A nanobody against an AsnC family transcriptional regulator

The chosen site on this AsnC family transcriptional regulator from Bacillales posed a mixed chemical problem. A helix rich in acidic and amide side chains lay beside a strand with backbone groups available for pairing, and hydrophobic residues sat between them. A binder had to cover those greasy surfaces without stranding the polar groups nearby. All structures and effects on binding described here came from computational prediction, with no laboratory measurement behind them.

The target sequence was: MGDQVEGIDELDLKILSYLQDDGRMTFKEIAARIGVAERTVRLRVANLKEDGVLSIVGVVSPIKVGLKTMAAIQIVAEQQKIQQCINELMELDEVRFVSLTTGEYQILSEVCVRSQEELGDFVEQKLNNVTGILRMNIILELKIFKNKFNFIRE

The starting nanobody sequence was: QVQLQESGGGLVQAGGSLRLSCAASGSTSNIKSMGWYRQAPGKLRELVAAIRSDGSTTYADSVKGRFTISRDNAKNTVYLQMNSLKAEDTAVYYCNALRQEGFEFDFYWGQGTQVTVSS

Folding the sequences together gives this model.
């Protein structure tokens, strides 16, 4: 990432690098570290947010707030119903991730619930009614060692 | 593989009764639950009733007290007794089975049977 990416230059990348590590770092401090005017940082951050490149949010640990069961779910879906299946999965609050995949399974999803009992209820009561699911395999995540959103590397 | 065959649908007057049957065949070991869903034209498919292998049951609020699900384990067949039928019960009724082996789940559906309730 040494060169400019489309619509994002080297200055933007430096700003993003600081904010991905500390979303509360002030524009004054960022400007001082980079060697530019504070107004420049403020304008760049506003543009990055408007363009959807940057979102500043609090990240919550699911386990520490009582969502102690996380599972990946591999889904075989009826060929002509894959998109409908995806759309219905996206509407379920327990589902944090949905992707279209290659291979034996068409959809990879991830769910986060309070317990294995709640996971079983979710399968029987909600997933059973999702259009197009033929088969699925549940992979319980026993320990999570890394779950980061740090994509900018200098 | 599990195959589901529904029967018992048809035309009935409001206030009448019908009994639906769904026979499961094929690899029927490890069926965790069986049940009935229905779909009226232009509406989303909805659960009507389900019965689990431990005998516990679930009913949609709209059918409680009027519909009864039961299972004959020897025949791998579930029944839906529908009493006090209303025009709103008109729909295609689908048998559903959920098979579980460890962490793998298979979902099976019948082809559906039409229930039409006339005034």
């Amino acid at each position: 990432m040494g060169d400019q990416v489309e619509g994002i230059d080297e200055l933007d990348l430096k700003i993003l690098s600081y904010l991905q590590d500390d979303g509360r770092m002030t524009f004054k401090e960022i400007a001082a570290r980079i060697g530019v005017a504070e107004r420049t940082v403020r304008l760049r951050v506003a543009n990055l947010k408007e363009d959807g490149v940057l979102s500043i949010v609090g990240v919550v640990s699911p386990i520490k707030v009582g969502l102690k069961t996380m599972a990946a779910i591999q889904i075989v879906a009826e060929q002509q119903k894959i998109q409908q299946c995806i759309n219905e999965l996206m509407e379920l609050d327990e589902v944090r991730f949905v992707s279209l995949t290659t291979g034996e399974y068409q959809i990879l999803s991830e769910v986060c619930v309070r317990s294995q009992e709640e996971l079983g209820d979710f399968v029987e009561q909600k997933l059973n009614n999702v259009t197009g699911i033929l088969r699925m395999n549940i992979i319980l995540e026993l320990k999570i060692f890394k779950n980061k959103f740090n994509f900018i590397r200098e | 593989q599990v195959q589901l065959q529904e029967s018992g649908g048809g035309l009935v007057q409001a206030g009448g009764s019908l009994r639906l049957s769904c026979a499961a065949s094929g690899s029927t070991s490890n069926i965790k639950s069986m049940g009935w869903y229905r779909q009226a034209p232009g509406k989303l498919r909805e659960l009507v009733a389900a019965i689990r292998s431990d005998g516990s049951t679930t009913y949609a609020d709209s059918v409680k007290g009027r519909f009864t699900i039961s299972r004959d384990n020897a025949k791998n067949t579930v029944y839906l007794q529908m009493n006090s039928l209303k025009a709103e019960d008109t729909a295609v009724y689908y048998c559903n089975a959920l098979r579980q082996e460890g962490f793998e789940f298979d979902f099976y559906w019948g082809q559906g049977t039409q229930v039409t309730v006339s005034s």

Numbering runs sequentially along each chain and follows no antibody scheme. Every change was made in the binder.

Initially, the binder's CDR3 loop lay along the target strand, with F103, F105 and F107 making backbone hydrogen bonds to target I138, M136 and L134, respectively. On the target helix, N128 hydrogen-bonded to binder Y37 and N96, N129 to binder R45, and E124 formed a salt bridge with binder R52.

The first variant combined K32V in CDR1 with F105W and D106I in CDR3, and ranked far lower than the start. Binder F105 had packed against target V123, M136 and I138, D106 had rested on target R135, and K32 had only grazed target E124. No reliable binding arrangement emerged. Tryptophan may have been too bulky, but the changes could not be judged separately.

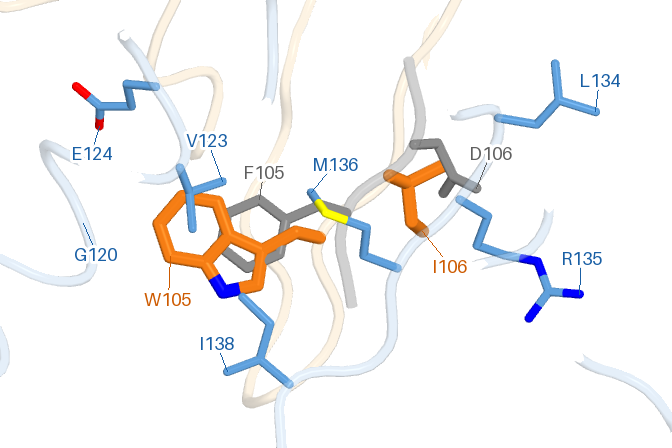
F105W and D106I near target V123, R135, M136 and I138, with old side chains gray, new ones orange and target residues blue. The close-ups each come from a single predicted structure, whose polar contacts are dashed; some don't hold up in repeat predictions, and the text doesn't count them.

L98K, F103V and D106W together were predicted to diminish binding sharply. The original residues had contacted target E124, I138 with L140, and R135, respectively. Lysine might have seemed a natural partner for E124, yet the model could not place this variant with confidence, leaving the cause unknown.

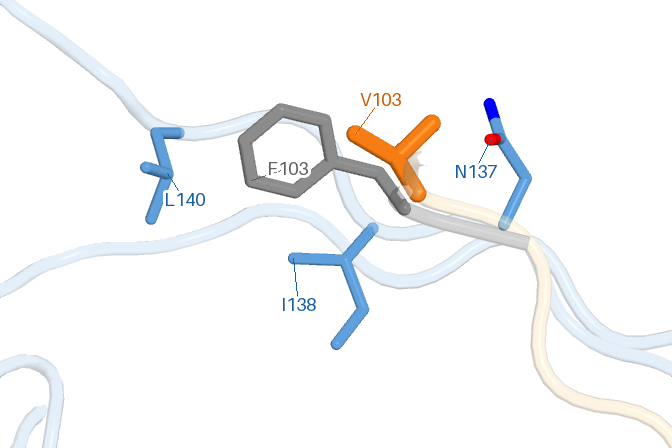
F103V, overlaid on the earlier design's pose, near target N137, I138 and L140.

With N96P, L98W, F105Y and F107Y, the modelled interaction got much weaker, and no dependable complex formed. Proline lacked the amide that had bonded to target N128, and tryptophan added bulk beside target E124. Both tyrosines brought hydroxyls to rings that had lain against hydrophobic residues such as target M136. Any of these could have contributed.

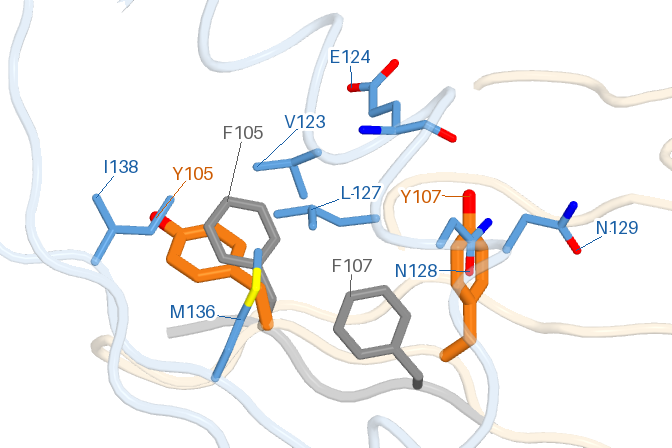
F105Y and F107Y, overlaid on the earlier design's pose, near target V123, N128, M136 and I138.

L98I alone was predicted to boost binding. Leucine at this CDR3 position had packed against target E124, whereas isoleucine reached both E124 and N128. Binder F107 also gained contact with target L127, and framework W109 with target N128. Branching closer to the backbone apparently let this region fit more snugly against the helix. This became the best design so far.

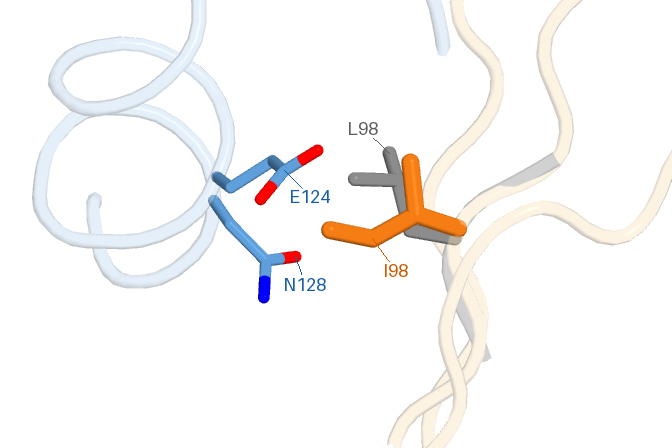
L98I beside target E124 and N128.

Adding K32F gave lower predicted affinity. Where lysine had made no consistent contact, phenylalanine lay against target E124, and neighbouring binder S33 gained a hydrogen bond to that glutamate. Meanwhile binder F107 lost touch with target L127. Removing a positive charge near an acidic helix may have cost something, but the contacts did not clearly explain the decline. The change was dropped.

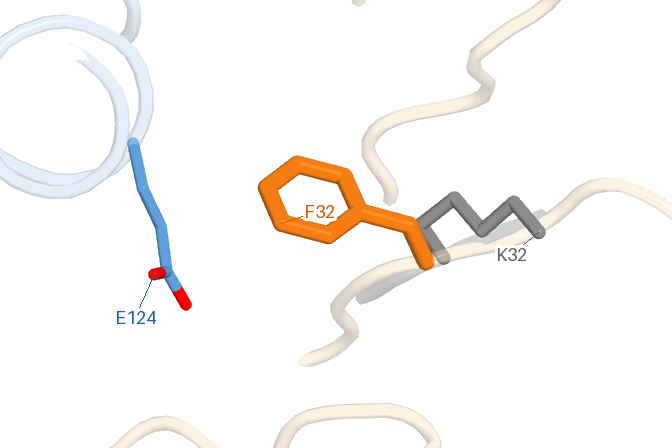
K32F beside target E124.

A variant carrying N96S, F103M, E104H and F105S underperformed badly in silico. Serine at 96 shortened the side chain bonded to target N128, serine at 105 removed the ring covering target V123, M136 and I138, and the other changes altered contacts with target N137, I138 and L140. Lost hydrophobic cover was a plausible cause, though the model offered no trustworthy structure to inspect.

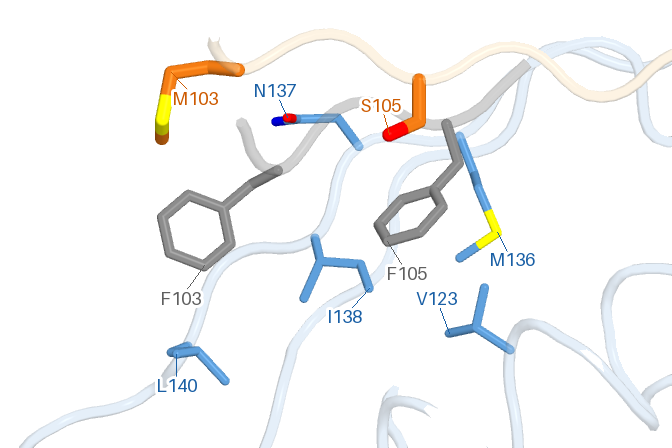
F105S and F103M, overlaid on the earlier design's pose, near target V123, M136, I138 and L140.

Next came N96G, I98L, E104L and D106K, which ranked far below the best design so far and yielded no convincing complex. Glycine removed the side-chain hydrogen bond to target N128, leucine undid the earlier gain, and binder 104 lost its polar group beside target N137. Lysine at 106 may also have been repelled by target R135.

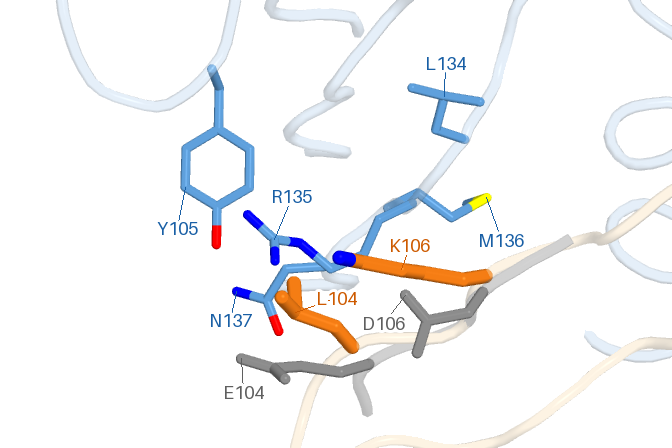
E104L and D106K, overlaid on the earlier design's pose, near target R135 and N137.

For F103P, E104R, D106Y and F107L, predicted affinity was lower. The backbone bonds to target I138 and L134 survived, and binder R104 and Y106 still touched target N137 and R135, respectively. However, proline gave up the packing on target I138 and L140, while leucine no longer reached target V123 and L127. The loop also traded its acids for a more positive charge near R135. No single cause could be isolated.

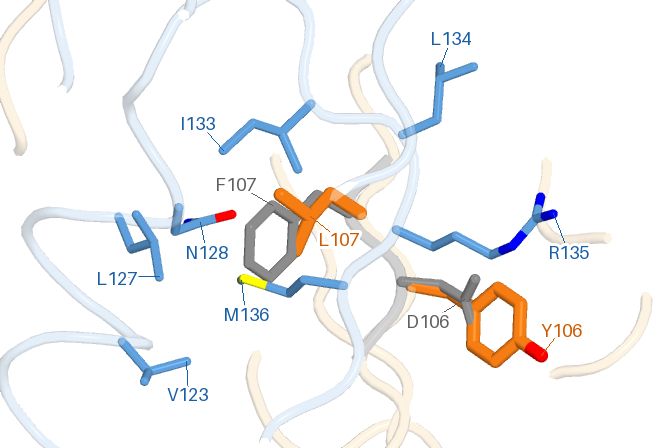
F107L and D106Y near target V123, L127, I133, R135 and M136.

The combination of N96S, D106E and F107L was predicted to weaken binding greatly, with no credible docking. Glutamate preserved the charge beside target R135, and L107 had just proved compatible with strand pairing. That cast suspicion, without proof, on serine being too short to replace binder N96 opposite target N128.

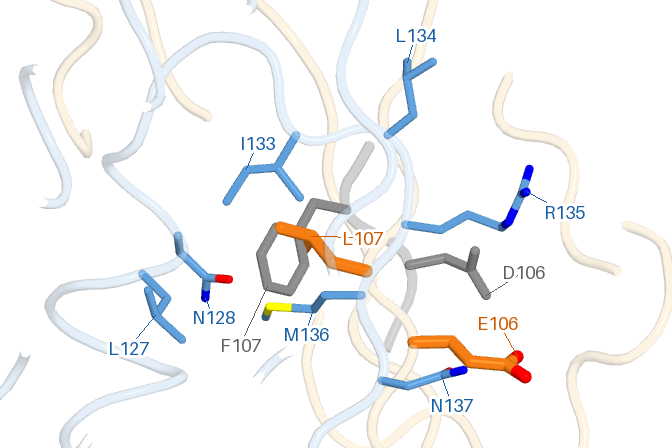
F107L and D106E near target N128, I133, R135 and M136.

S56K, F103N and F107L together outperformed the best design so far in silico. Serine 56 in CDR2 had made no lasting contact, but lysine formed salt bridges with target E117 and D121. Binder N103 and L107 kept their backbone bonds while shedding packing, and L107 still covered target I133 and M136. Binder E104 gained a hydrogen bond to target Y105, and binder R52 lost its bridge to target E124. The lysine's new charge pairing was the likeliest benefit, although it was never tested alone. All three changes were carried forward.

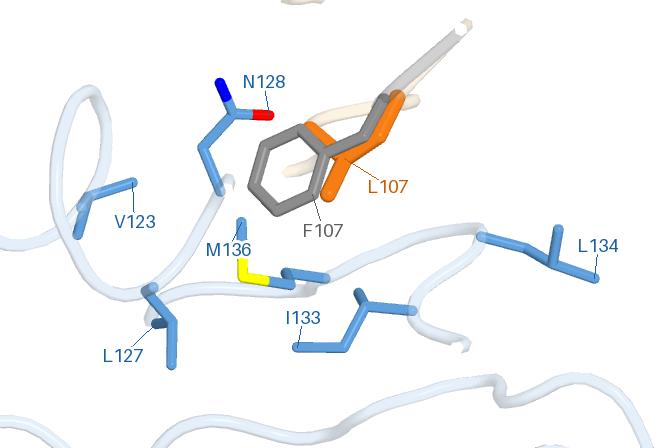
F107L near target V123, L127, N128, I133 and M136.

When R52N, N103H, E104T and L107G were introduced, the modelled interaction became far weaker and its geometry uncertain. Glycine removed the side chain covering target I133 and M136, and probably loosened the paired strand. The variant also lost a positive charge near target E124, replaced the glutamate bonded to target Y105, and altered the residue paired with target I138, so blame could not be assigned.

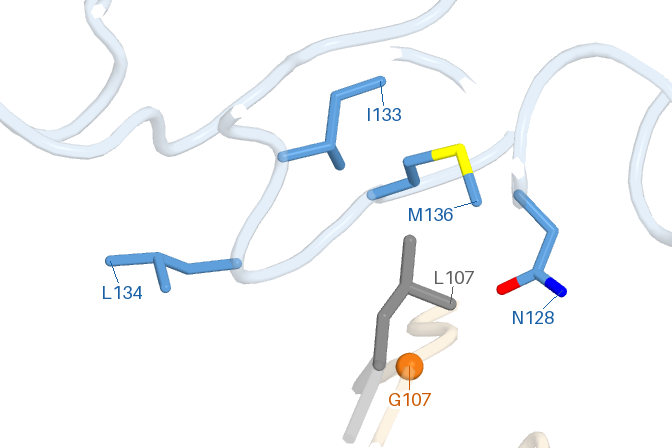
L107G near target N128, I133, L134 and M136.

L107Y by itself was predicted to diminish binding severely, leaving no well-defined complex. Leucine had nestled against target N128, I133 and M136. Phenylalanine had fitted there in earlier designs, so an aromatic ring alone seemed an unlikely obstacle. More probably, the hydroxyl lacked room or a partner in this largely hydrophobic spot, consistent with the earlier variant containing F107Y.

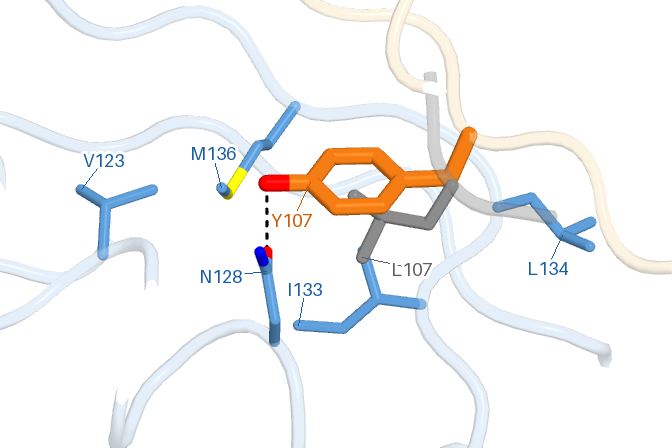
L107Y near target V123, N128, I133 and M136.

N96T, N103V, F105Y and D106P, made together, ranked much lower and could not be positioned reliably. Threonine replaced the amide bonded to target N128, valine altered the residue opposite target I138, and tyrosine brought a hydroxyl toward target V123 and M136. Proline removed the salt bridge that binder D106 had by then formed with target R135, and may have distorted the strand.

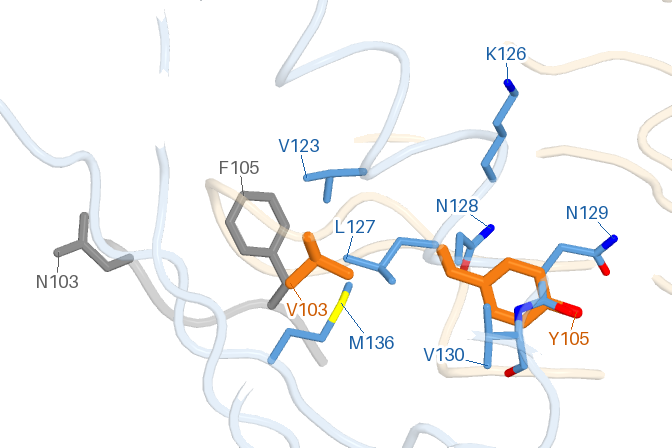
F105Y and N103V, overlaid on the earlier design's pose, near target V123, L127 and M136.

Predicted affinity fell steeply with K56D, T58N, I98V and N103L, and no dependable arrangement was found. Aspartate put a negative charge where lysine had paired with target E117 and D121, making repulsion a reasonable suspect. The accompanying changes, at residues touching target Q125, E124, N128 and I138, could also have mattered.

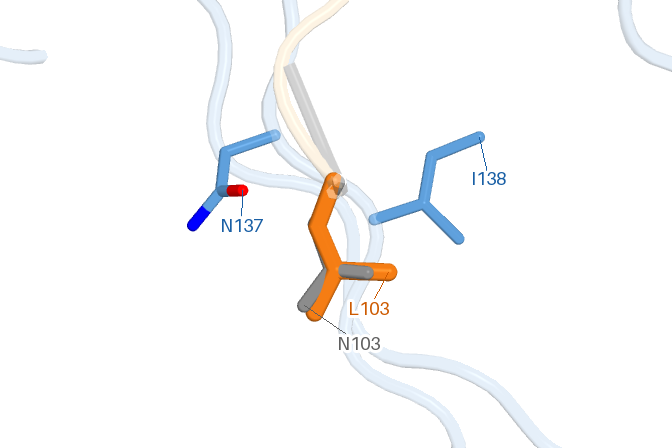
N103L near target N137 and I138.

With K32F, M34R, D54S and D106T, the modelled interaction got stronger. Binder F32 now lay against target G120, S33 hydrogen-bonded to target E124, and Y37 added packing on target N128. Binder T106 still touched target R135, without aspartate's salt bridge. Also lost were binder R45's bond to the backbone of target N129, binder I98's packing on target E124, and binder E104's bond to target Y105. Positions 34 and 54 made no consistent contact before or after, though their added positive charge may have suited the acidic helix. Since K32F alone had ranked lower in an earlier background, it could not simply be credited. All four changes were kept.

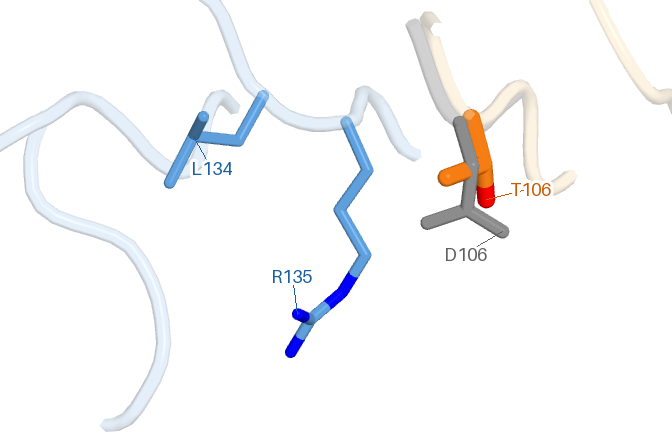
D106T beside target L134 and R135.

That variant was the best overall, ranking far higher than the start with a confidently predicted interface. It carried K32F, M34R, D54S, S56K, L98I, F103N, D106T and F107L.

Its sequence was: QVQLQESGGGLVQAGGSLRLSCAASGSTSNIFSRGWYRQAPGKLRELVAAIRSSGKTTYADSVKGRFTISRDNAKNTVYLQMNSLKAEDTAVYYCNAIRQEGNEFTLYWGQGTQVTVSS

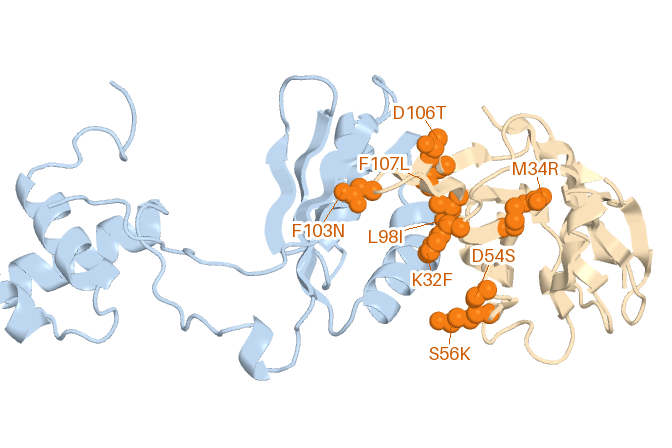
The whole final complex, with the target pale blue, the binder pale orange and side chains differing from the start as orange spheres.

Taken together, the predictions favored a CDR3 whose positions 103, 105 and 107 paired through their backbone with target I138, M136 and L134. Position 103 tolerated a polar asparagine, whereas the hydrophobic patch was best served by binder F105 and by leucine or phenylalanine at 107. Around target N128 and N129, they favored binder Y37, R45 and N96 for hydrogen bonding, with I98 for packing. The acidic helix suited positive side chains: in the final model, binder K56 bridged to target E117 and D121, and binder R52 to D121 and E124. Target R135 paired with binder E104 and accepted threonine at 106.

The clearest thing to avoid was tyrosine at binder 107. The predictions also argued against replacing N96 or F105, removing the side chain at 107, or placing an acid at 56, although those warnings rested entirely on variants carrying several changes.